# Side-chain swaps in a minibinder against an Xcc1710-like domain

The starting design is a 64-residue minibinder that lays two helices across the loops, strands and helices of one face of its target, an Xcc1710-like domain-containing protein from Burkholderiaceae.

Target sequence: MKLHQESLQANNAVTAYGPDYVDINKERFTHSVVVQPTGPVQAWPVNSFTALQPEHFAALLDGTPEVVIFGSGQRLRFPHPRLTSALTSVRIGVETMDFQAACRTYNILMAEGRKVTAVLLIENETSA

Starting design: MSEEEKKKLREEVEEIRKAMKKLYYAMLGIVLANPGEGPELKERLKKIFENIFWDLDDMEEILQ

Predicted starting complex, target first:
């Protein structure tokens, strides 16, 4: 008779990033993602800043984060408060950063053991 | 306004944006290193920076 201990819990870490991709634990993603310290990397169904809707941020409640890092893409751009209100109304902070700062900050907070969610916008807009 | 004048103003707006981004990240680094400290001050500063960057975005759009 044996009682098994469980599989080791592996933290998701950003291992590389570039203008149009992010590698999480050496797996490359070329679309927007939601990253939490544990669990699978999730696709985030938005590929441009101007297409953001309140439901895109409201979906992040399911992870029960203490803080959300929003990587707004190559350029630091703040979402309108209406977009993030589902998070802020339950006192989950949303910290906006450009893409590279978001990746680096996520790794720092994750390594500190904080309950952080990174939502990273990857877009290929050529206009604007 | 001429296209040359618009271009000149866009360049000035971009320099301001760079300076404000530097200041914003300096503030954010301090806030994140000290969780739970000064939440009222943090929220006031965050609102100020949001407004700054929204105004810069608006100016960039007008100067297209």
């Amino acid at each position: 008779m044996k009682l098994h201990q469980e599989s080791l819990q592996a933290n998701n870490a950003v291992t590389a990033y570039g203008p149009d991709y992010v590698d999480i634990n050496k797996e490359r993603f070329t679309h927007s993602v939601v990253v939490q310290p544990t669990g699978p990397v999730q696709a985030w169904p938005v590929n441009s800043f101007t297409a953001l809707q309140p439901e895109h941020f409201a979906a992040l409640l399911d992870g029960t984060p203490e803080v959300v890092i929003f990587g707004s893409g190559q350029r630091l751009r703040f979402p309108h408060p209406r977009l993030t209100s589902a998070l802020t109304s339950v006192r989950i902070g949303v910290e906006t950063m450009d893409f590279q700062a978001a990746c680096r900050t996520y790794n720092i907070l994750m390594a500190e053991g904080r309950k952080v969610t990174a939502v990273l916008l990857i877009e290929n807009e050529t206009s604007a | 306004m001429s296209e040359e004048e618009k271009k000149k103003l866009r360049e000035e707006v971009e320099e301001i944006r760079k300076a404000m981004k530097k200041l914003y990240y300096a503030m954010l680094g301090i806030v994140l290193a000290n969780p739970g400290e000064g939440p009222e001050l943090k929220e006031r500063l965050k609102k100020i920076f949001e407004n700054i960057f929204w105004d810069l975005d608006d100016m960039e759009e007008i100067l297209q």

All structures and binding changes described here are computed by a model that predicts and rates each interface, and none is measured.

The binder's Tyr24, Phe53 and Trp54 gather around a target loop bearing Leu76 and Phe78. Its Tyr25 and Leu28 rest against target Met97, while Glu14 and Glu60 form salt bridges with target Arg75, and Lys21 with target Asp98. Each swap is made in the binder and judged against the current lead, the best design so far.

## Leu23→Pro

Leu23, in the first helix, has no stable contact with the target. With proline here, the design is predicted to bind more tightly and becomes the current lead. Pro23 makes no stable contact either, and Lys21 stops touching target Leu76. Proline usually strains a helix, and the contacts do not explain the gain.

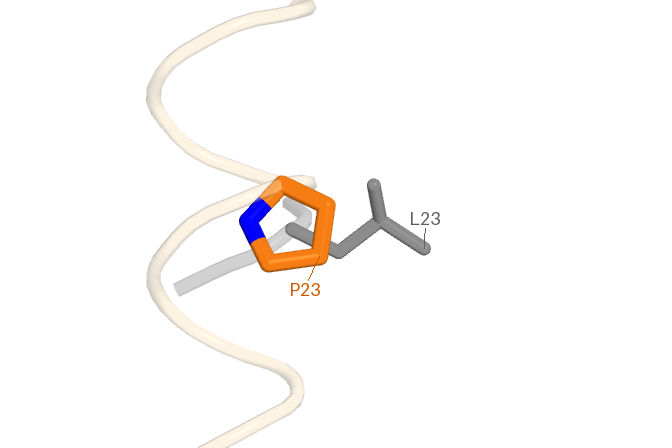
Leu23→Pro, with the old side chain gray and the new one orange; target residues, blue in close-ups, are too distant to appear here. These views use one predicted model apiece and draw its polar contacts as dashes; the text follows the consensus of the predictions, so the two can differ.

## Tyr24→His

Tyr24, in the first helix, lies against target Leu76 and Phe78 and hydrogen-bonds to the Thr96 backbone. The predicted effect is strongly negative. Histidine keeps both nonpolar contacts but loses the bond, probably through its shorter reach. Neighbouring Tyr25 also loses its hold on target Met97 and the Asp98 backbone.

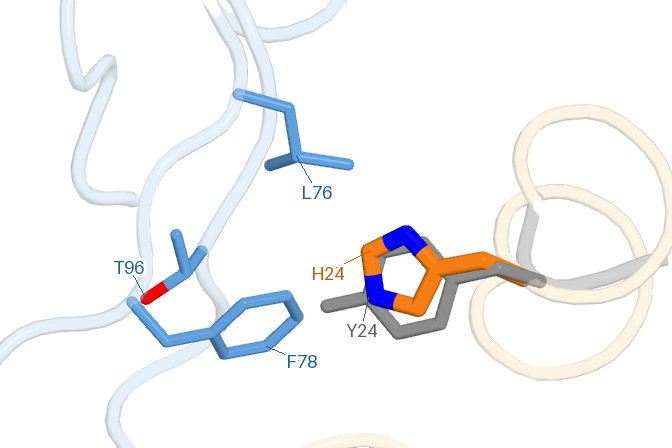
Tyr24→His beside target Leu76, Phe78 and Thr96.

## Tyr25→Glu + Glu60→Asp

Tyr25 touches target Met97 and Ala101 and hydrogen-bonds to both the backbone and side chain of Asp98; Glu60, in the second helix, pairs with target Arg75. This design ranks lower. Glu25 puts a negative charge beside Asp98, and the shorter Asp60 scarcely reaches Arg75. Either change could contribute.

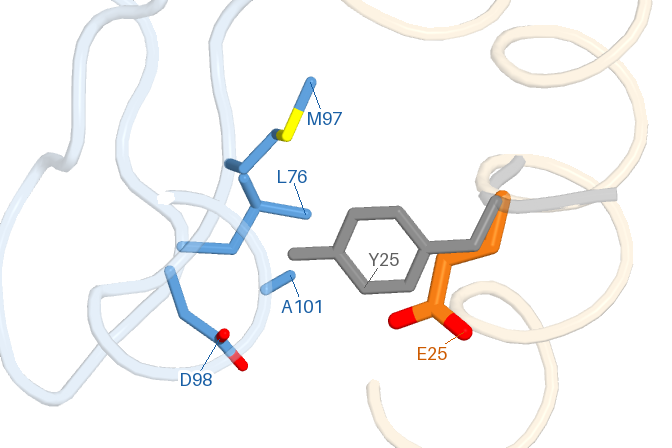
Tyr25→Glu near target Met97, Asp98 and Ala101.

## Lys21→Glu + Glu50→Gln

Lys21, in the first helix, pairs with target Asp98, and Glu50, in the second, leans on target Phe78. Predicted binding is about the same, so the lead stands. Gln50 keeps its contact, while Glu21 trades the salt bridge for contact with target Leu76, and Tyr25 loses its bond to the Asp98 side chain. These links to Asp98 appear dispensable, unless the new residues compensate.

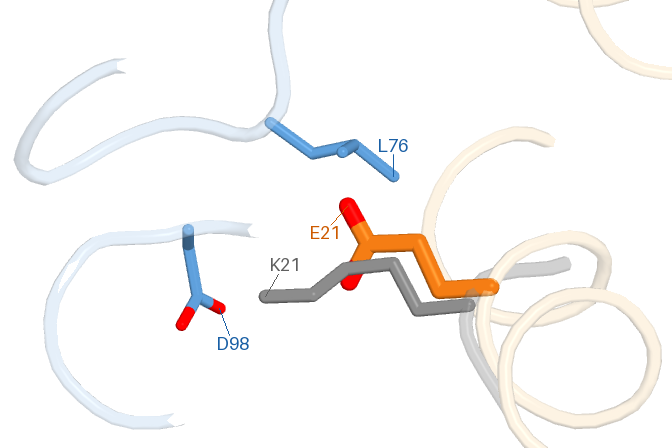
Lys21→Glu with target Leu76 and Asp98.

## Glu14→Tyr + Phe53→Met

Glu14, in the first helix, pairs with target Arg75, while Phe53, in the second, covers target Leu76 and Phe78. Together the swaps are predicted to impair binding severely. Tyr14 finds no lasting partner, and Met53 retains only Phe78. Losing the salt bridge, the broad aromatic face or both probably outweighs new contacts from Lys21 and Trp54 to target Leu76 and His80, respectively.

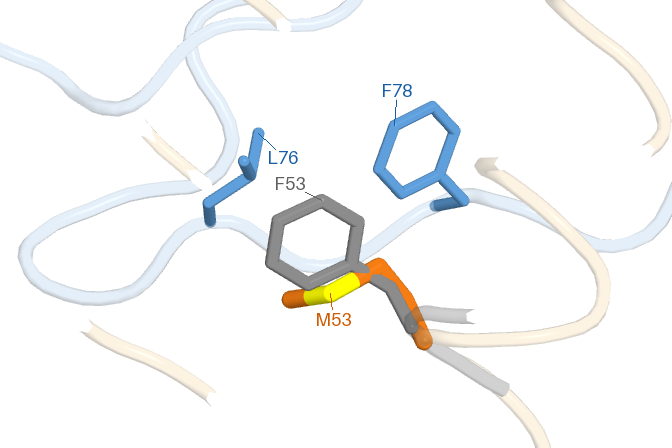
Phe53→Met beside target Leu76 and Phe78.

## Tyr25→Met + Lys46→Leu

Tyr25 spans target Met97, Asp98 and Ala101, and in the current lead Lys46, on the second helix, forms a salt bridge with target Glu95. The design is predicted to bind more weakly. Met25 touches only Ala101, and Leu46 disengages. Leu28 also leaves target Met97, and the Leu32 backbone loses its hydrogen bond to target Arg114, suggesting that the loosening spreads along the first helix.

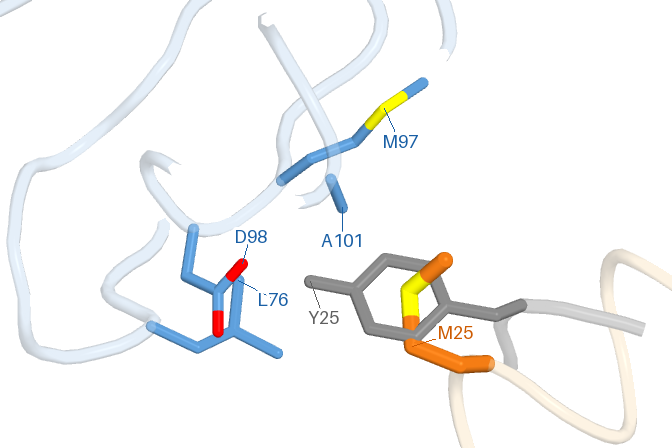
Tyr25→Met with target Met97, Asp98 and Ala101.

## Ala19→Glu + Lys47→Ser

Neither Ala19, in the first helix, nor Lys47, in the second, consistently touches the target. The pair is predicted to be harmless but is not retained. Both new side chains also stay clear of the interface, which probably explains the tolerance.

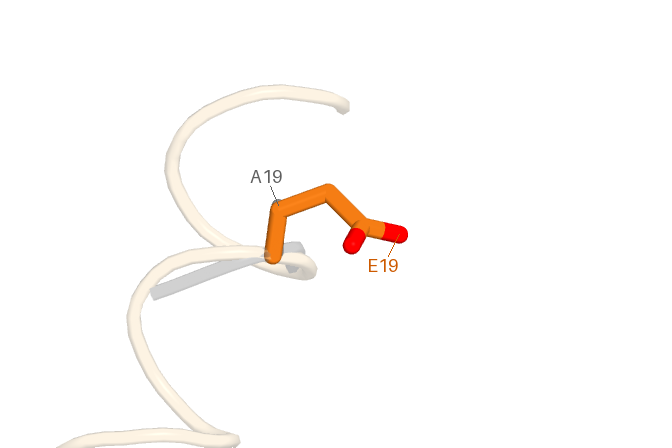
Ala19→Glu, with no target residue close enough to draw.

## Tyr25→Phe + Lys46→Tyr

Tyr25 hydrogen-bonds to target Asp98, and Lys46 pairs with target Glu95. The predicted effect is negative. Phe25 touches Asp98 and Ala101 without the hydrogen bonds, Tyr46 exchanges the salt bridge for contact with target Phe78, and Leu32 again releases target Arg114. The Tyr25 hydroxyl may therefore matter, although the second swap prevents a firm attribution.

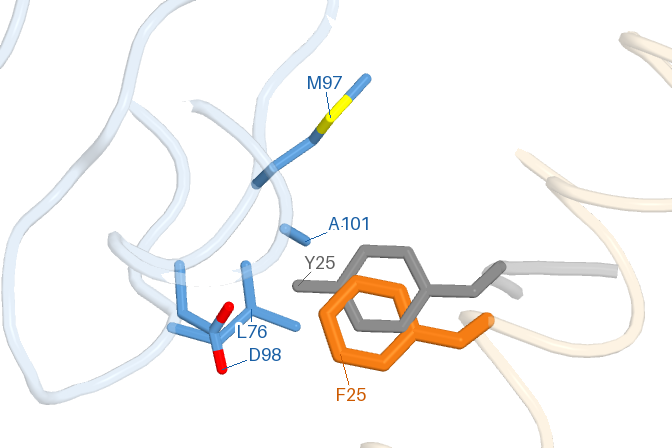
Tyr25→Phe near target Met97, Asp98 and Ala101.

## Glu11→Lys

Glu11 sits in the first helix without a regular target partner. Reversing its charge leaves the ranking essentially unchanged, and the lead stays. Lys11 is likewise unengaged, so charge here seems to matter little.

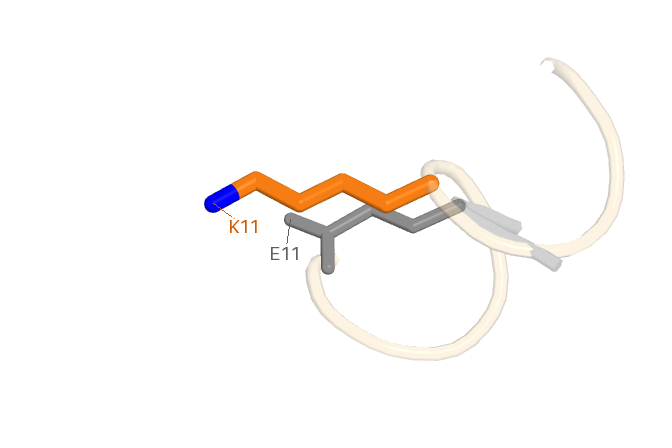
Glu11→Lys, with the target too distant to show.

## Arg17→Lys

Arg17, in the first helix, lies against target Arg75 despite their like charges, and in the current lead hydrogen-bonds to the target's Leu76 backbone. The swap is predicted to be neutral and is not kept. Lys17 remains near Arg75 but loses the packing and the bond, while Lys21 regains Leu76. The arginine's contacts seem minor or readily offset.

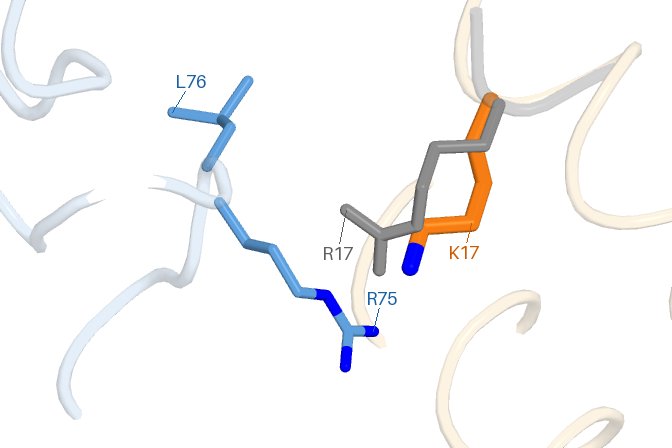
Arg17→Lys beside target Arg75 and Leu76.

## Tyr24→His + Lys42→Tyr

Tyr24 links target Leu76 and Phe78 with the Thr96 backbone, while Lys42, in the second helix, pairs with target Glu95. The combination is predicted to be harmful. His24 keeps Phe78 and, this time, the Thr96 bond, but loses Leu76. Tyr42 touches and hydrogen-bonds to Glu95, and Lys46 gains a bond to the target's Val94 backbone. Both histidine designs suggest that the smaller ring cannot make all of tyrosine's contacts at once.

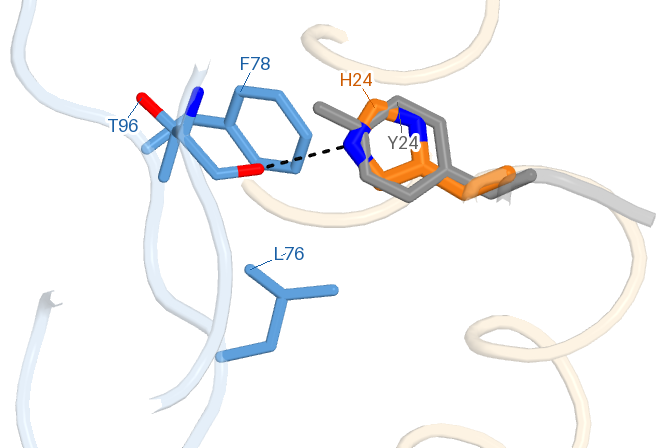
Tyr24→His with target Leu76, Phe78 and Thr96.

## Pro35→Tyr

Pro35, in the loop between the helices, only grazes target Arg114. Tyrosine here is predicted to impair binding. It brushes target Glu66 and Arg91, and such faint contacts explain little. Proline's rigidity may help shape the turn.

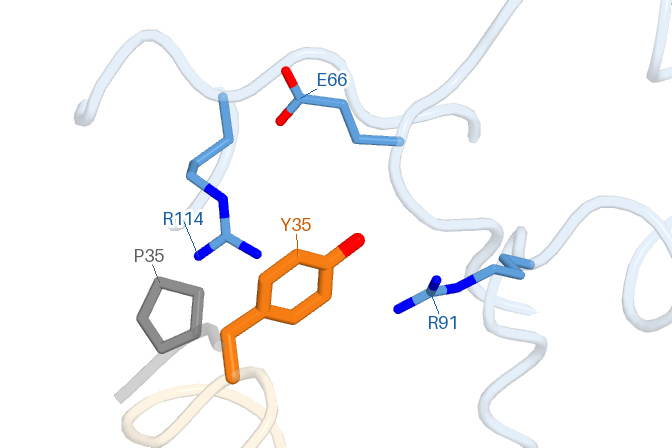
Pro35→Tyr near target Glu66, Arg91 and Arg114.

## Tyr25→Asp

Tyr25 rests on target Met97 and Ala101 while bonding to Asp98. With aspartate, the design ranks far lower. Asp25 holds no stable contact, and Leu32 loses its bond to target Arg114, although Lys21 settles against Asp98. This lone swap isolates position 25, where a short acid probably can neither cover the nonpolar surface nor comfortably approach Asp98.

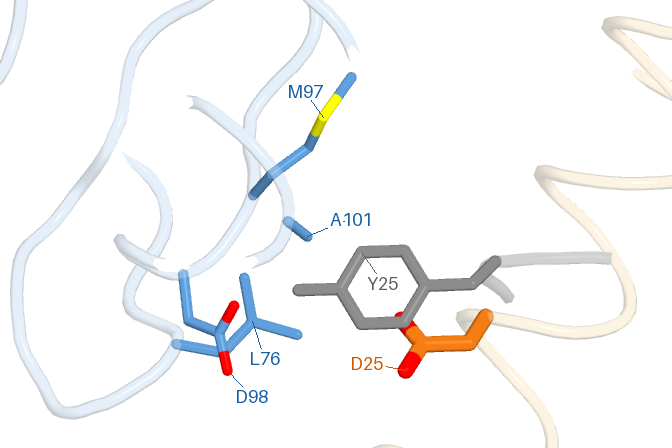
Tyr25→Asp with target Met97, Asp98 and Ala101.

## Glu5→Gln

Glu5, near the start of the first helix, makes no lasting target contact. Predicted binding hardly changes, and the swap is dropped. Gln5 is equally detached, consistent with a position outside the interface.

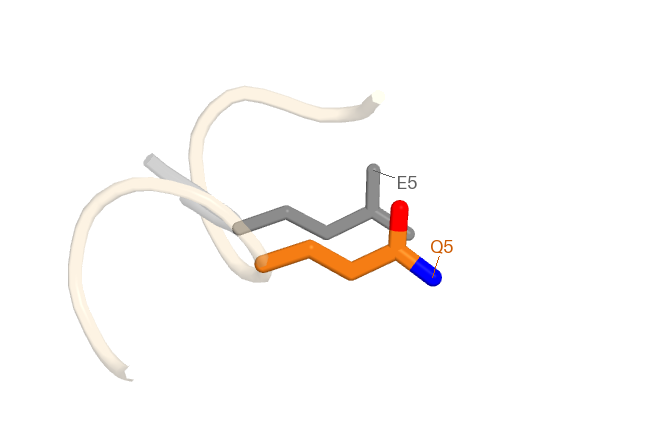
Glu5→Gln, with no target residue in range.

## Ala19→Glu + Met27→Phe

Ala19 and Met27 both lie in the first helix without stable target contacts. The predicted effect is positive, and this design becomes the current lead. Neither new residue engages the target, but Lys46 gains a hydrogen bond to the target's Val94 backbone. Since Glu19 appeared earlier in a neutral pair, Phe27 may be adjusting how the helices sit, though no design isolates it.

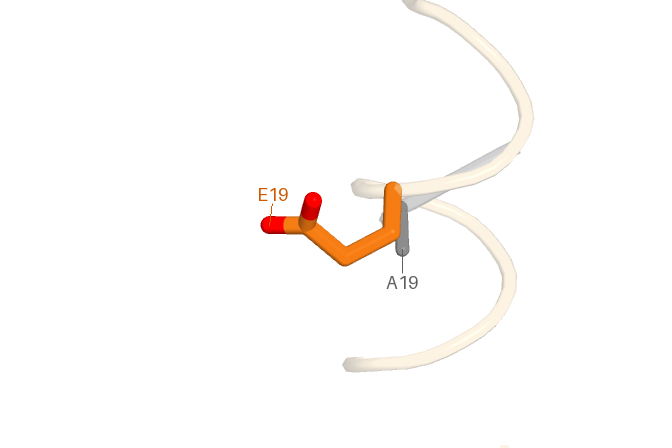
Ala19→Glu, with no target residue near enough to appear.

## Tyr25→Asn + Val31→His

Tyr25 engages target Met97, Asp98 and Ala101, whereas Val31, late in the first helix, just brushes target Glu95. The design is predicted to bind more weakly. His31 touches and hydrogen-bonds to Glu95, but Leu28 loses its own contact with that residue, and Asn25 has no lasting partner. The new bond apparently cannot offset these losses.

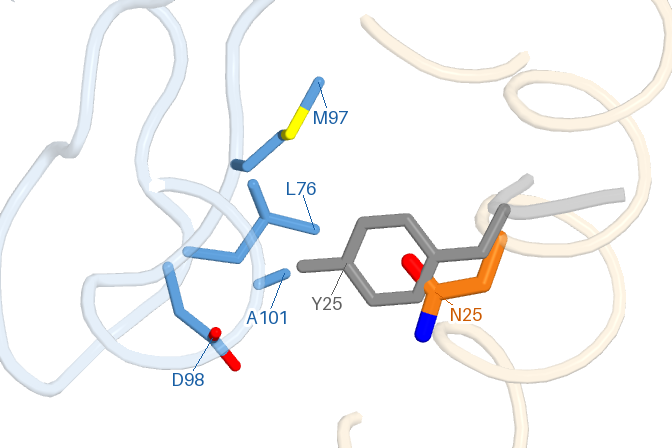
Tyr25→Asn near target Met97, Asp98 and Ala101.

## Tyr25→Leu + Leu28→Gly

Tyr25 and Leu28, a helical turn apart, share target Met97, and Leu28 also touches target Glu95. These swaps are predicted to be very harmful. Leu25 only skims target Ala101, and Gly28 makes no stable contact. Uncovering Met97 and losing the bonds to Asp98 are likely causes, and glycine may also destabilize the helix.

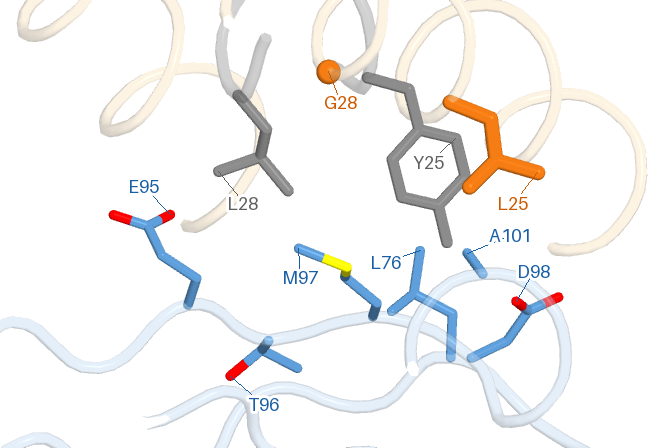
Tyr25→Leu + Leu28→Gly with target Glu95, Met97, Asp98 and Ala101.

## Tyr25→Glu + Lys46→Tyr

Tyr25 bonds to target Asp98, while Lys46 holds target Glu95 and the Val94 backbone. The design ranks far below the current lead. Tyr46 touches target Phe78 and bonds to the Val94 and Thr96 backbones, but the salt bridge is gone, and Glu25 again faces the like charge of Asp98. Repulsion and lost contacts probably outweigh whatever Tyr46 adds.

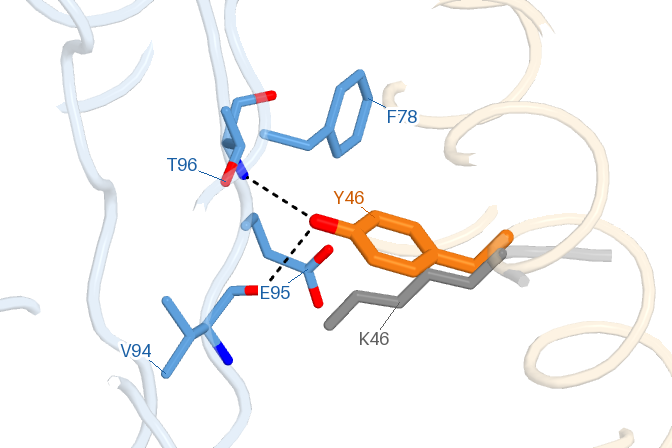
Lys46→Tyr beside target Phe78, Val94, Glu95 and Thr96.

## Lys47→Ser + Glu60→Lys

In the second helix, Lys47 has no regular target partner, and Glu60 forms a salt bridge with target Arg75. The pair is predicted to improve binding and is carried forward. Ser47 stays unengaged, and Lys60 sits near the like charge of Arg75, which now pairs with the binder's Asp57. That change of partner may be favorable, but neither swap is tested alone.

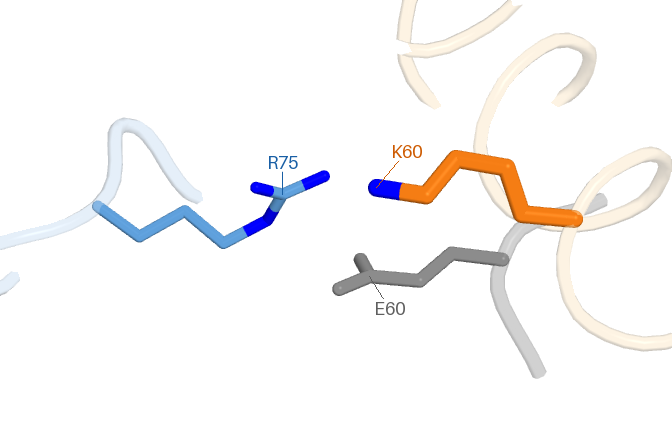
Glu60→Lys beside target Arg75.

## The resulting design

The best design overall carries Ala19→Glu + Leu23→Pro + Met27→Phe + Lys47→Ser + Glu60→Lys. It is predicted to bind far more tightly than the start, with a confidently modelled interface.

Final sequence: MSEEEKKKLREEVEEIRKEMKKPYYAFLGIVLANPGEGPELKERLKSIFENIFWDLDDMKEILQ

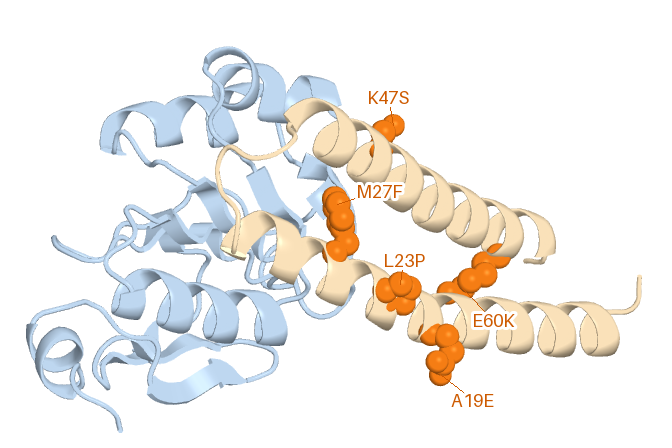
The final complex, with the target pale blue, the binder pale orange and side chains that differ from the start as orange spheres.

## What the target wants

The predictions favor tyrosine at binder positions 24 and 25, where one side chain offers both a broad ring and hydrogen bonding. Tyr24 serves target Leu76, Phe78 and Thr96, and Tyr25 serves Met97, Asp98 and Ala101. Every design replacing either ranks lower.

Less directly, they support aromatic Phe53 and the unvaried Trp54 at target Phe78, nonpolar Leu28 at target Met97, positive Lys46 at target Glu95, and acidic Glu14 and Asp57 around target Arg75. Positions 5, 11, 17, 21 and 50 tolerate the swaps tried, and the predicted gains come from outside the aromatic core, apparently through indirect effects. The predictions thus favor keeping that core and the loop's Pro35, while avoiding histidine at 24 and, above all, short or acidic side chains at 25.